Client: The target is a bacterial cupin domain-containing protein: MKGGWFIGDFAPAAMRCAGAEVAVKHVRAGTHEPLHEHRLATEATVVVAGRIRIGGEEWRTGDIIVVLPHTKTDFTAITDAVLVVVKTPSVIGDKYAVALAPDQVGLG

The starting binder is a nanobody: QVQLQESGGGLVQPGGSLRLSCAASGSISSIYGMGWYRQPPGKQREWVATILSDGDTIYADSVKGRFAISRDNAKNTVYLQMNDLKPEDTAVYYCNANLWDDQSWGQGTQVTVSS

Co-folded model of the target and the binder:
Amino acid sequence: MKGGWFIGDFAPAAMRCAGAEVAVKHVRAGTHEPLHEHRLATEATVVVAGRIRIGGEEWRTGDIIVVLPHTKTDFTAITDAVLVVVKTPSVIGDKYAVALAPDQVGLG
Amino acid sequence: QVQLQESGGGLVQPGGSLRLSCAASGSISSIYGMGWYRQPPGKQREWVATILSDGDTIYADSVKGRFAISRDNAKNTVYLQMNDLKPEDTAVYYCNANLWDDQSWGQGTQVTVSS
């Protein structure tokens, strides 16, 4: 299963499904997903263990974060964490970089 | 391509301070965030701190309150101010840059905290 994705409209999958895709993710502290958006899928993230940062806020074990399509967001793991991520519908490639303005890059 | 060069490591007594520097060059406009990792002797590399493109800072619990990450955009340089150093802070410190689908790493600088 690629990247922890085990349900969805792709191969290999433990269960093929067009209506949703599901992953179990094990992330190390400091793991960072750059600023991005989805254009079709709603994403729900369940924090099974650990602490993470989404949308400028910290989330912890037991929290569920829902990100609607066209919402610009990033991700950082504050501790080692275990997450369940659900996206609906299952759409391959529905993750788009948000262009950085020249004065918004990390150092430039 | 992004190149990173660390400096500022050295030998310091417990309770002392050091400031690490990381100069970035190349395609720096593609950097979404920068940070520091460290690799203690015989252990896996571990995250220390991150500074994001908006200037927000995030710290690992083990260094929070003792370490401060900052940047100087005019010099394309990120700093790690390390205060109240402890023997367990002994490690090779690596600078890291987060790109969209990739990361760039420096060569590392040694920090040794010993009596």

How does it sit?

Consultant: All structures and outcomes here are computed, not measured. Numbering is sequential along each chain, with no antibody scheme.

The binder's Y32, in CDR1, lies against target P34, L35 and L100 and hydrogen-bonds to the V98 backbone. In CDR3, W100 nestles among target P34, H36, K95, Y96 and A97. Framework W47 covers target A29, G30 and I78, while binder D56 and D61 form salt bridges with target R53 and R51.

Client: Judge the binder variant S53G+L99A: does binding drop?

Consultant: Yes, predicted binding drops sharply. Originally, S53 in CDR2 hydrogen-bonds to the target's Q104 backbone, and L99 in CDR3 grazes target P34. The variant has no reliable pose, and this pairing cannot separate the two mutations.

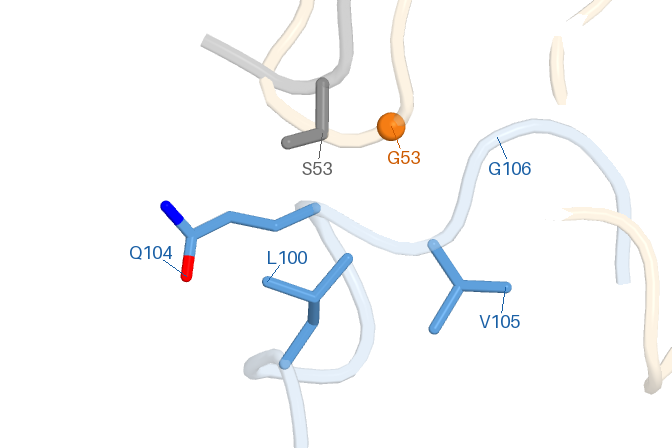
S53G near target L100, Q104 and G106, with the old side chain gray, the new one orange and target residues blue. These views use one predicted model apiece and draw its polar contacts as dashes; the text counts only contacts that most of the models share.

Client: Would you keep S30P or drop it?

Consultant: Keep it; predicted binding improves, making this the working design. Serine at this CDR1 position has no stable contact, whereas proline rests against target L100. Added nonpolar contact and a stiffer loop may outweigh two losses: binder I31's backbone hydrogen bond to target G106, and binder N73's contact with target L107.

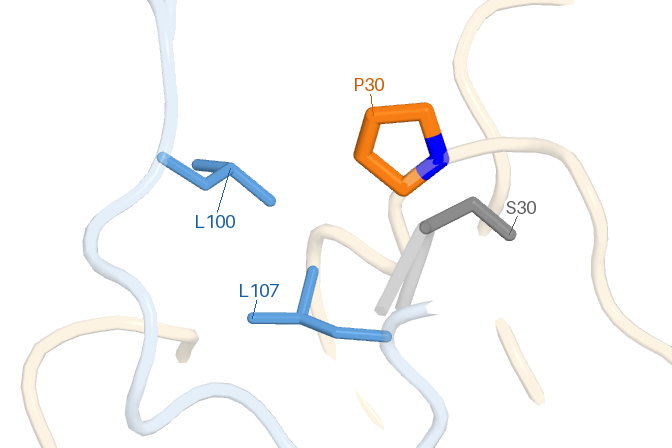
S30P beside target L100 and L107.

Client: Characterise the effect of S53G alone.

Consultant: Strongly unfavourable in the prediction. Serine sits against target L100 and Q104, and with glycine the binder cannot be placed confidently. Removing the side chain may both cost contact and loosen CDR2.

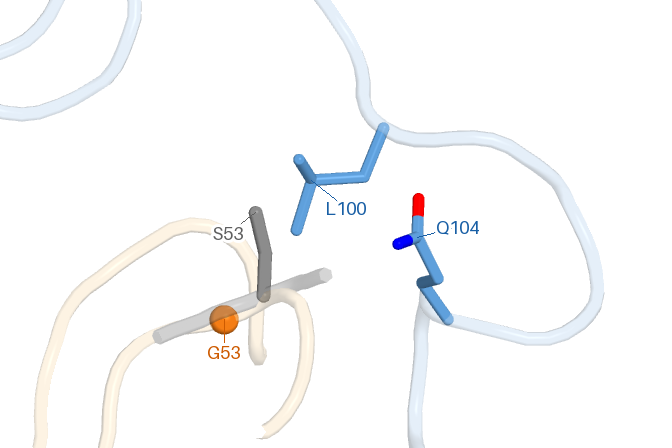
S53G beside target L100 and Q104.

Client: Does binding drop with L52D?

Consultant: Yes, it is predicted to fall steeply. This CDR2 leucine only brushes target H32, R53 and D74, yet aspartate leaves no dependable pose. A partly buried charge near target D74 may cost more than attraction to target R53 repays.

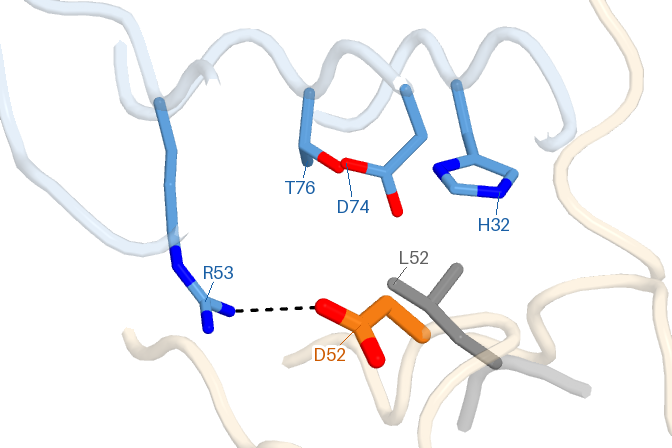
L52D near target H32, R53 and D74.

Client: Keep or drop I31L?

Consultant: Drop it; modelled binding suffers badly. I31 in CDR1 lightly touches target L100, Q104 and G106, and leucine yields no convincing complex. Such faint contacts don't explain the loss, though moving the side chain's branch point might disturb the loop.

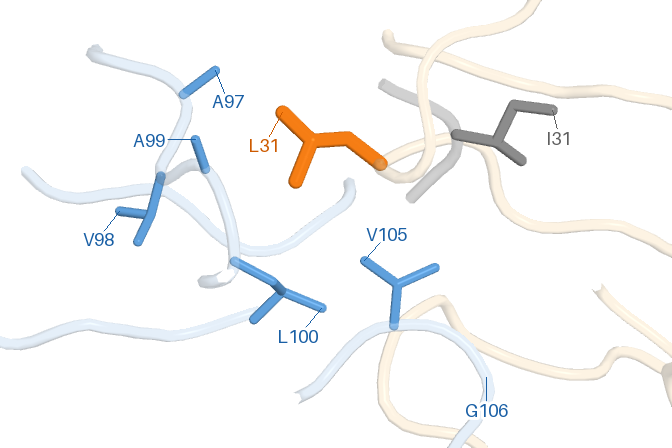
I31L near target L100, V105 and G106.

Client: How would you characterise I58L?

Consultant: Neutral: predicted binding is essentially unaltered, so I58 stays. Both side chains at this CDR2 position meet target R53 and T76, and leucine also reaches I78. Target R53 gains contact with binder L52 and a salt bridge with binder D54, but these additions bring no clear benefit.

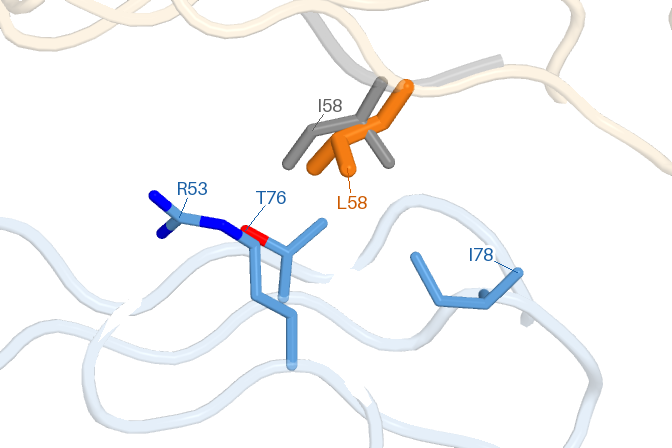
I58L beside target R53, T76 and I78.

Client: Judge G33S+L99M: does binding drop?

Consultant: No, it climbs in the prediction, and both mutations join the working design. Serine in CDR1 meets target H32, where glycine has no lasting contact, and binder N73 now touches target G106. Methionine, like leucine, only skims target P34. The serine contact is a plausible cause, but neither mutation is tested alone.

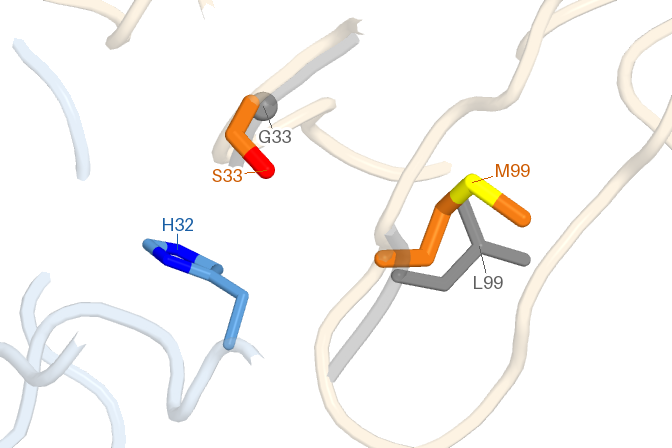
G33S+L99M with target H32.

Client: Would you keep I31V?

Consultant: Either way; expected binding hardly shifts, and I31 stays. Isoleucine now rests on target L107, while the shorter valine just grazes L100, Q104, G106 and L107. Both are nonpolar and branch at the beta carbon, next to the backbone, which may matter more than that contact.

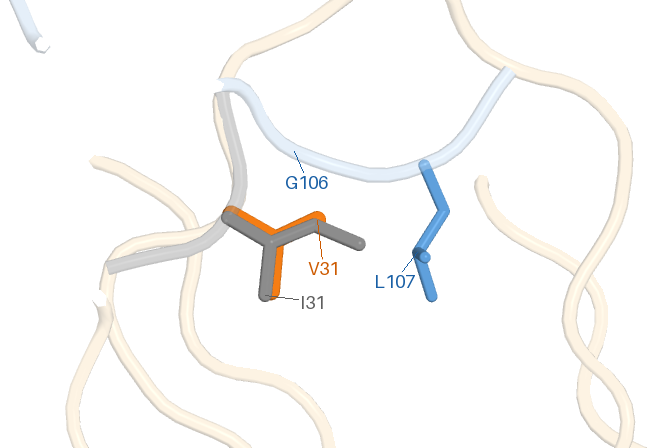
I31V near target G106 and L107.

Client: Characterise Y32R+N98L.

Consultant: Very unfavourable: computed binding suffers greatly. No trustworthy pose remains. Arginine replaces the ring lying against target P34, L35 and L100 with a flexible, charged chain, while leucine removes a polar CDR3 amide beside target H32. Either could be responsible.

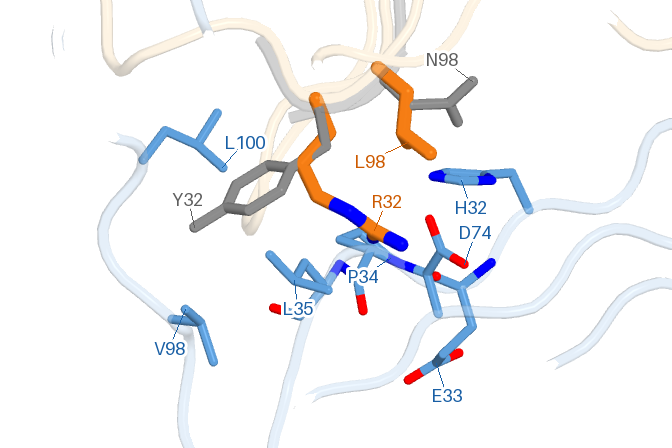
Y32R+N98L laid onto the earlier design's pose, near target H32, P34, L35 and L100.

Client: Does I31F lower binding?

Consultant: Yes, by a wide predicted margin. Isoleucine contacts target L107, but the phenylalanine variant finds no reliable placement. Its ring may be too bulky for this part of CDR1.

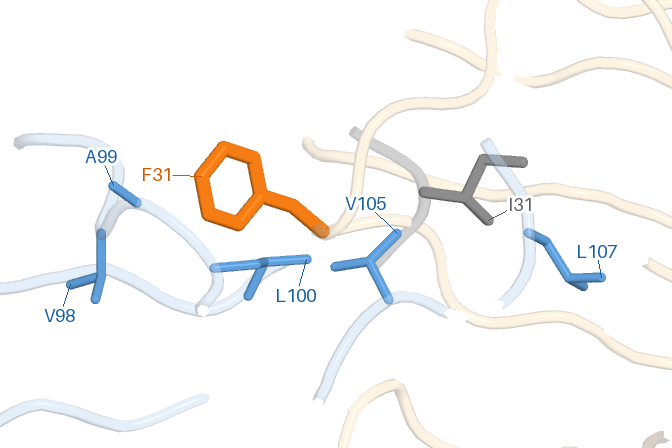
I31F laid onto the earlier design's pose, near target L100, V105 and L107.

Client: Would you keep or drop L52I+I58F?

Consultant: Drop it; predicted binding is far weaker. Binder L52 skirts target H32, R53, D74 and T76, and binder I58 lies against R53 and T76. The variant's pose is uncertain. Altered branching or the larger ring could crowd this shared patch.

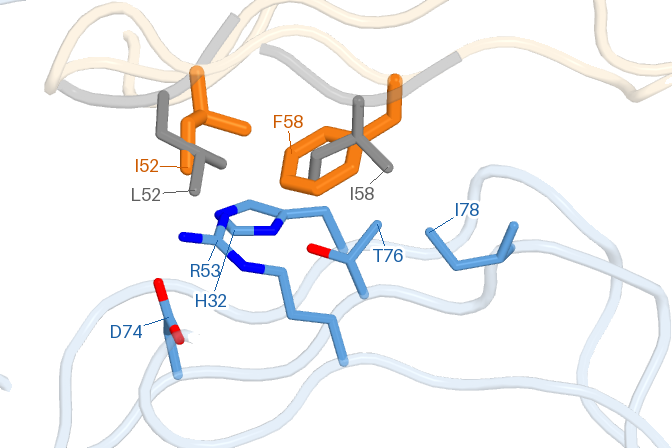
L52I+I58F near target H32, R53, D74 and T76.

Client: What is the effect of I31T+W100F?

Consultant: Unfavourable, with a large modelled loss. Threonine gives up target L107 and only brushes L100, while phenylalanine retains tryptophan's partners. Threonine resembles valine in shape, so its polarity is a suspect, though the smaller ring at position 100 may also contribute.

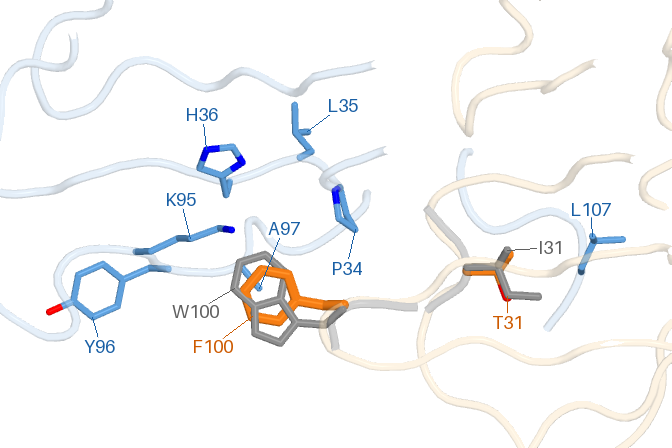
I31T+W100F with target P34, H36, Y96 and L107.

Client: Judge S53D: does binding fall?

Consultant: Yes, predicted binding falls. Aspartate meets target L100 as serine does; meanwhile binder I31 gains target G108 and binder N73 loses target G106. A charge probably sits poorly against a nonpolar leucine.

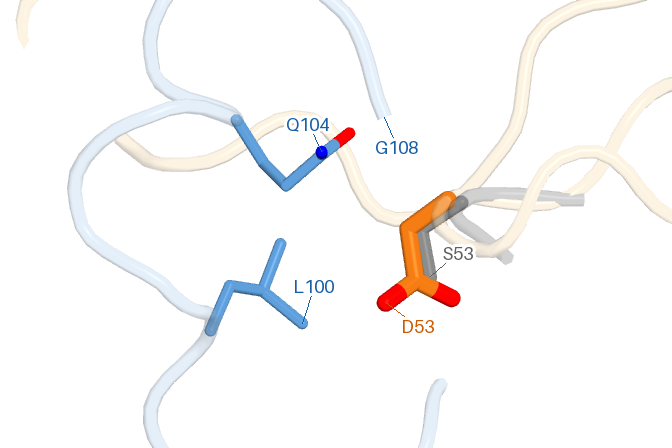
S53D with target L100, Q104 and G108.

Client: And S53Y, keep or drop?

Consultant: Keep it; computed binding improves, and it enters the working design. Tyrosine retains serine's contact with target L100 and extends to L35 and Q104. Its ring plausibly covers nonpolar surface that glycine, serine and aspartate cannot.

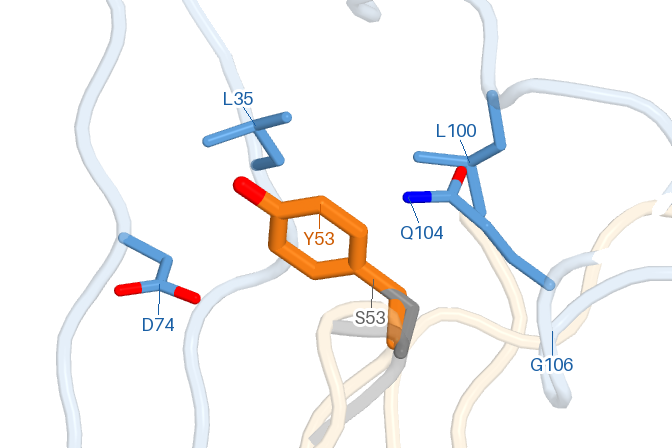
S53Y beside target L35, L100 and Q104.

Client: Characterise the S29G variant.

Consultant: Neutral: modelled binding holds about steady, so S29 stays. Neither residue at this CDR1 position engages the target consistently. Binder M34 gains contact with target L107, without evident benefit.

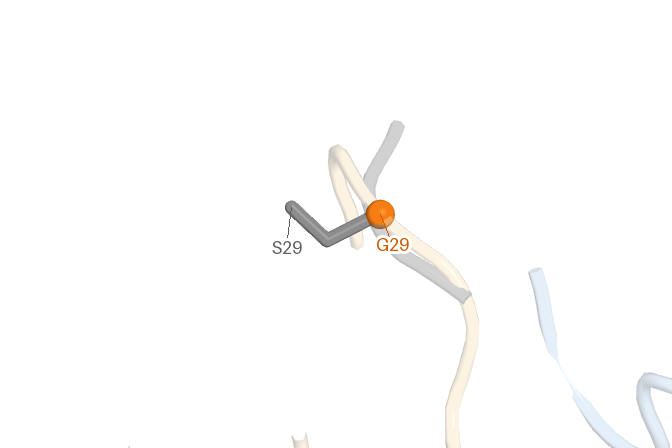
S29G, with no target residue close enough to draw.

Client: Does binding drop with I31H?

Consultant: Yes, the predicted drop is large. Isoleucine here only skims target L100, V105 and L107, and histidine gives no credible pose. Those contacts explain little, but the result fits a loop that prefers a compact, nonpolar, beta-branched residue.

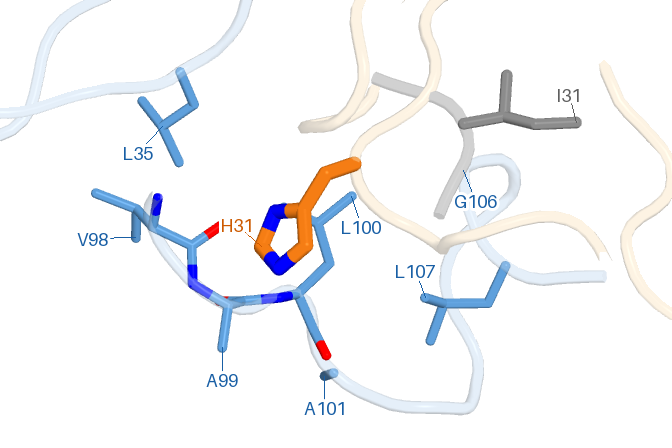
I31H laid onto the earlier design's pose, near target L100, G106 and L107.

Client: Would you keep Y53S+W100F?

Consultant: Drop it; expected binding suffers. Serine loses target L35, and phenylalanine loses target P34 while retaining H36, K95, Y96 and A97. Undoing the tyrosine gain could account for the decline, so the cost of W100F itself remains uncertain.

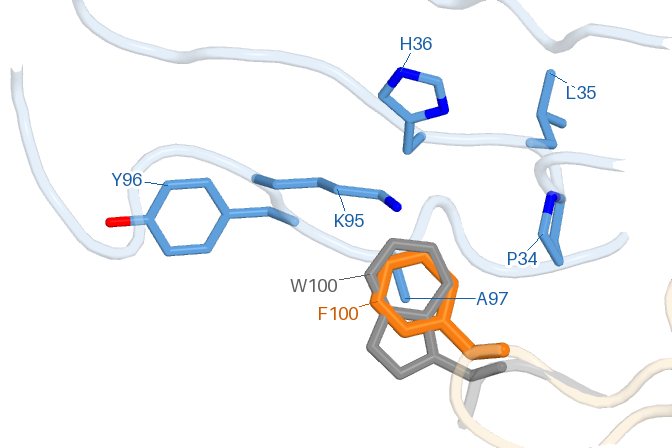
W100F near target P34, H36, K95 and Y96.

Client: Which design is best overall?

Consultant: The one carrying S30P+G33S+S53Y+L99M. It is predicted to bind far better than the start, with a confidently modelled interface.

Its sequence is: QVQLQESGGGLVQPGGSLRLSCAASGSISPIYSMGWYRQPPGKQREWVATILYDGDTIYADSVKGRFAISRDNAKNTVYLQMNDLKPEDTAVYYCNANMWDDQSWGQGTQVTVSS

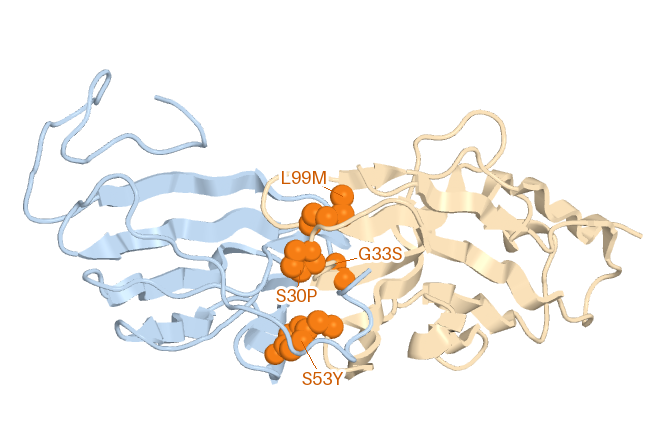
The whole final complex, target pale blue and binder pale orange, with side chains that differ from the start as orange spheres.

Client: What does this target want from a binder?

Consultant: The predictions favour rings over the target's nonpolar P34, L35 and L100 patch, supplied by binder P30, Y32 and Y53. The best design also keeps W100 against target P34, H36 and K95 to A97, and the small polar S33 and N98 against target H32, although the gain with S33 is inseparable from M99.

Elsewhere, binder I58 meets target R53 and T76, with leucine serving about equally. Binder W47 covers target A29, G30 and I78, Y37 hydrogen-bonds to the target's G30 backbone, and acidic D56 and D61 pair with target R53 and R51; these contacts persist, but no variant tests them.

The predictions favour isoleucine or valine at binder position 31 over leucine or a ring. They argue against aspartate at 52, glycine or aspartate at 53, and the pairs Y32R+N98L, L52I+I58F and I31T+W100F. Light contact, as at 31 and 52, does not mean a position is free to change.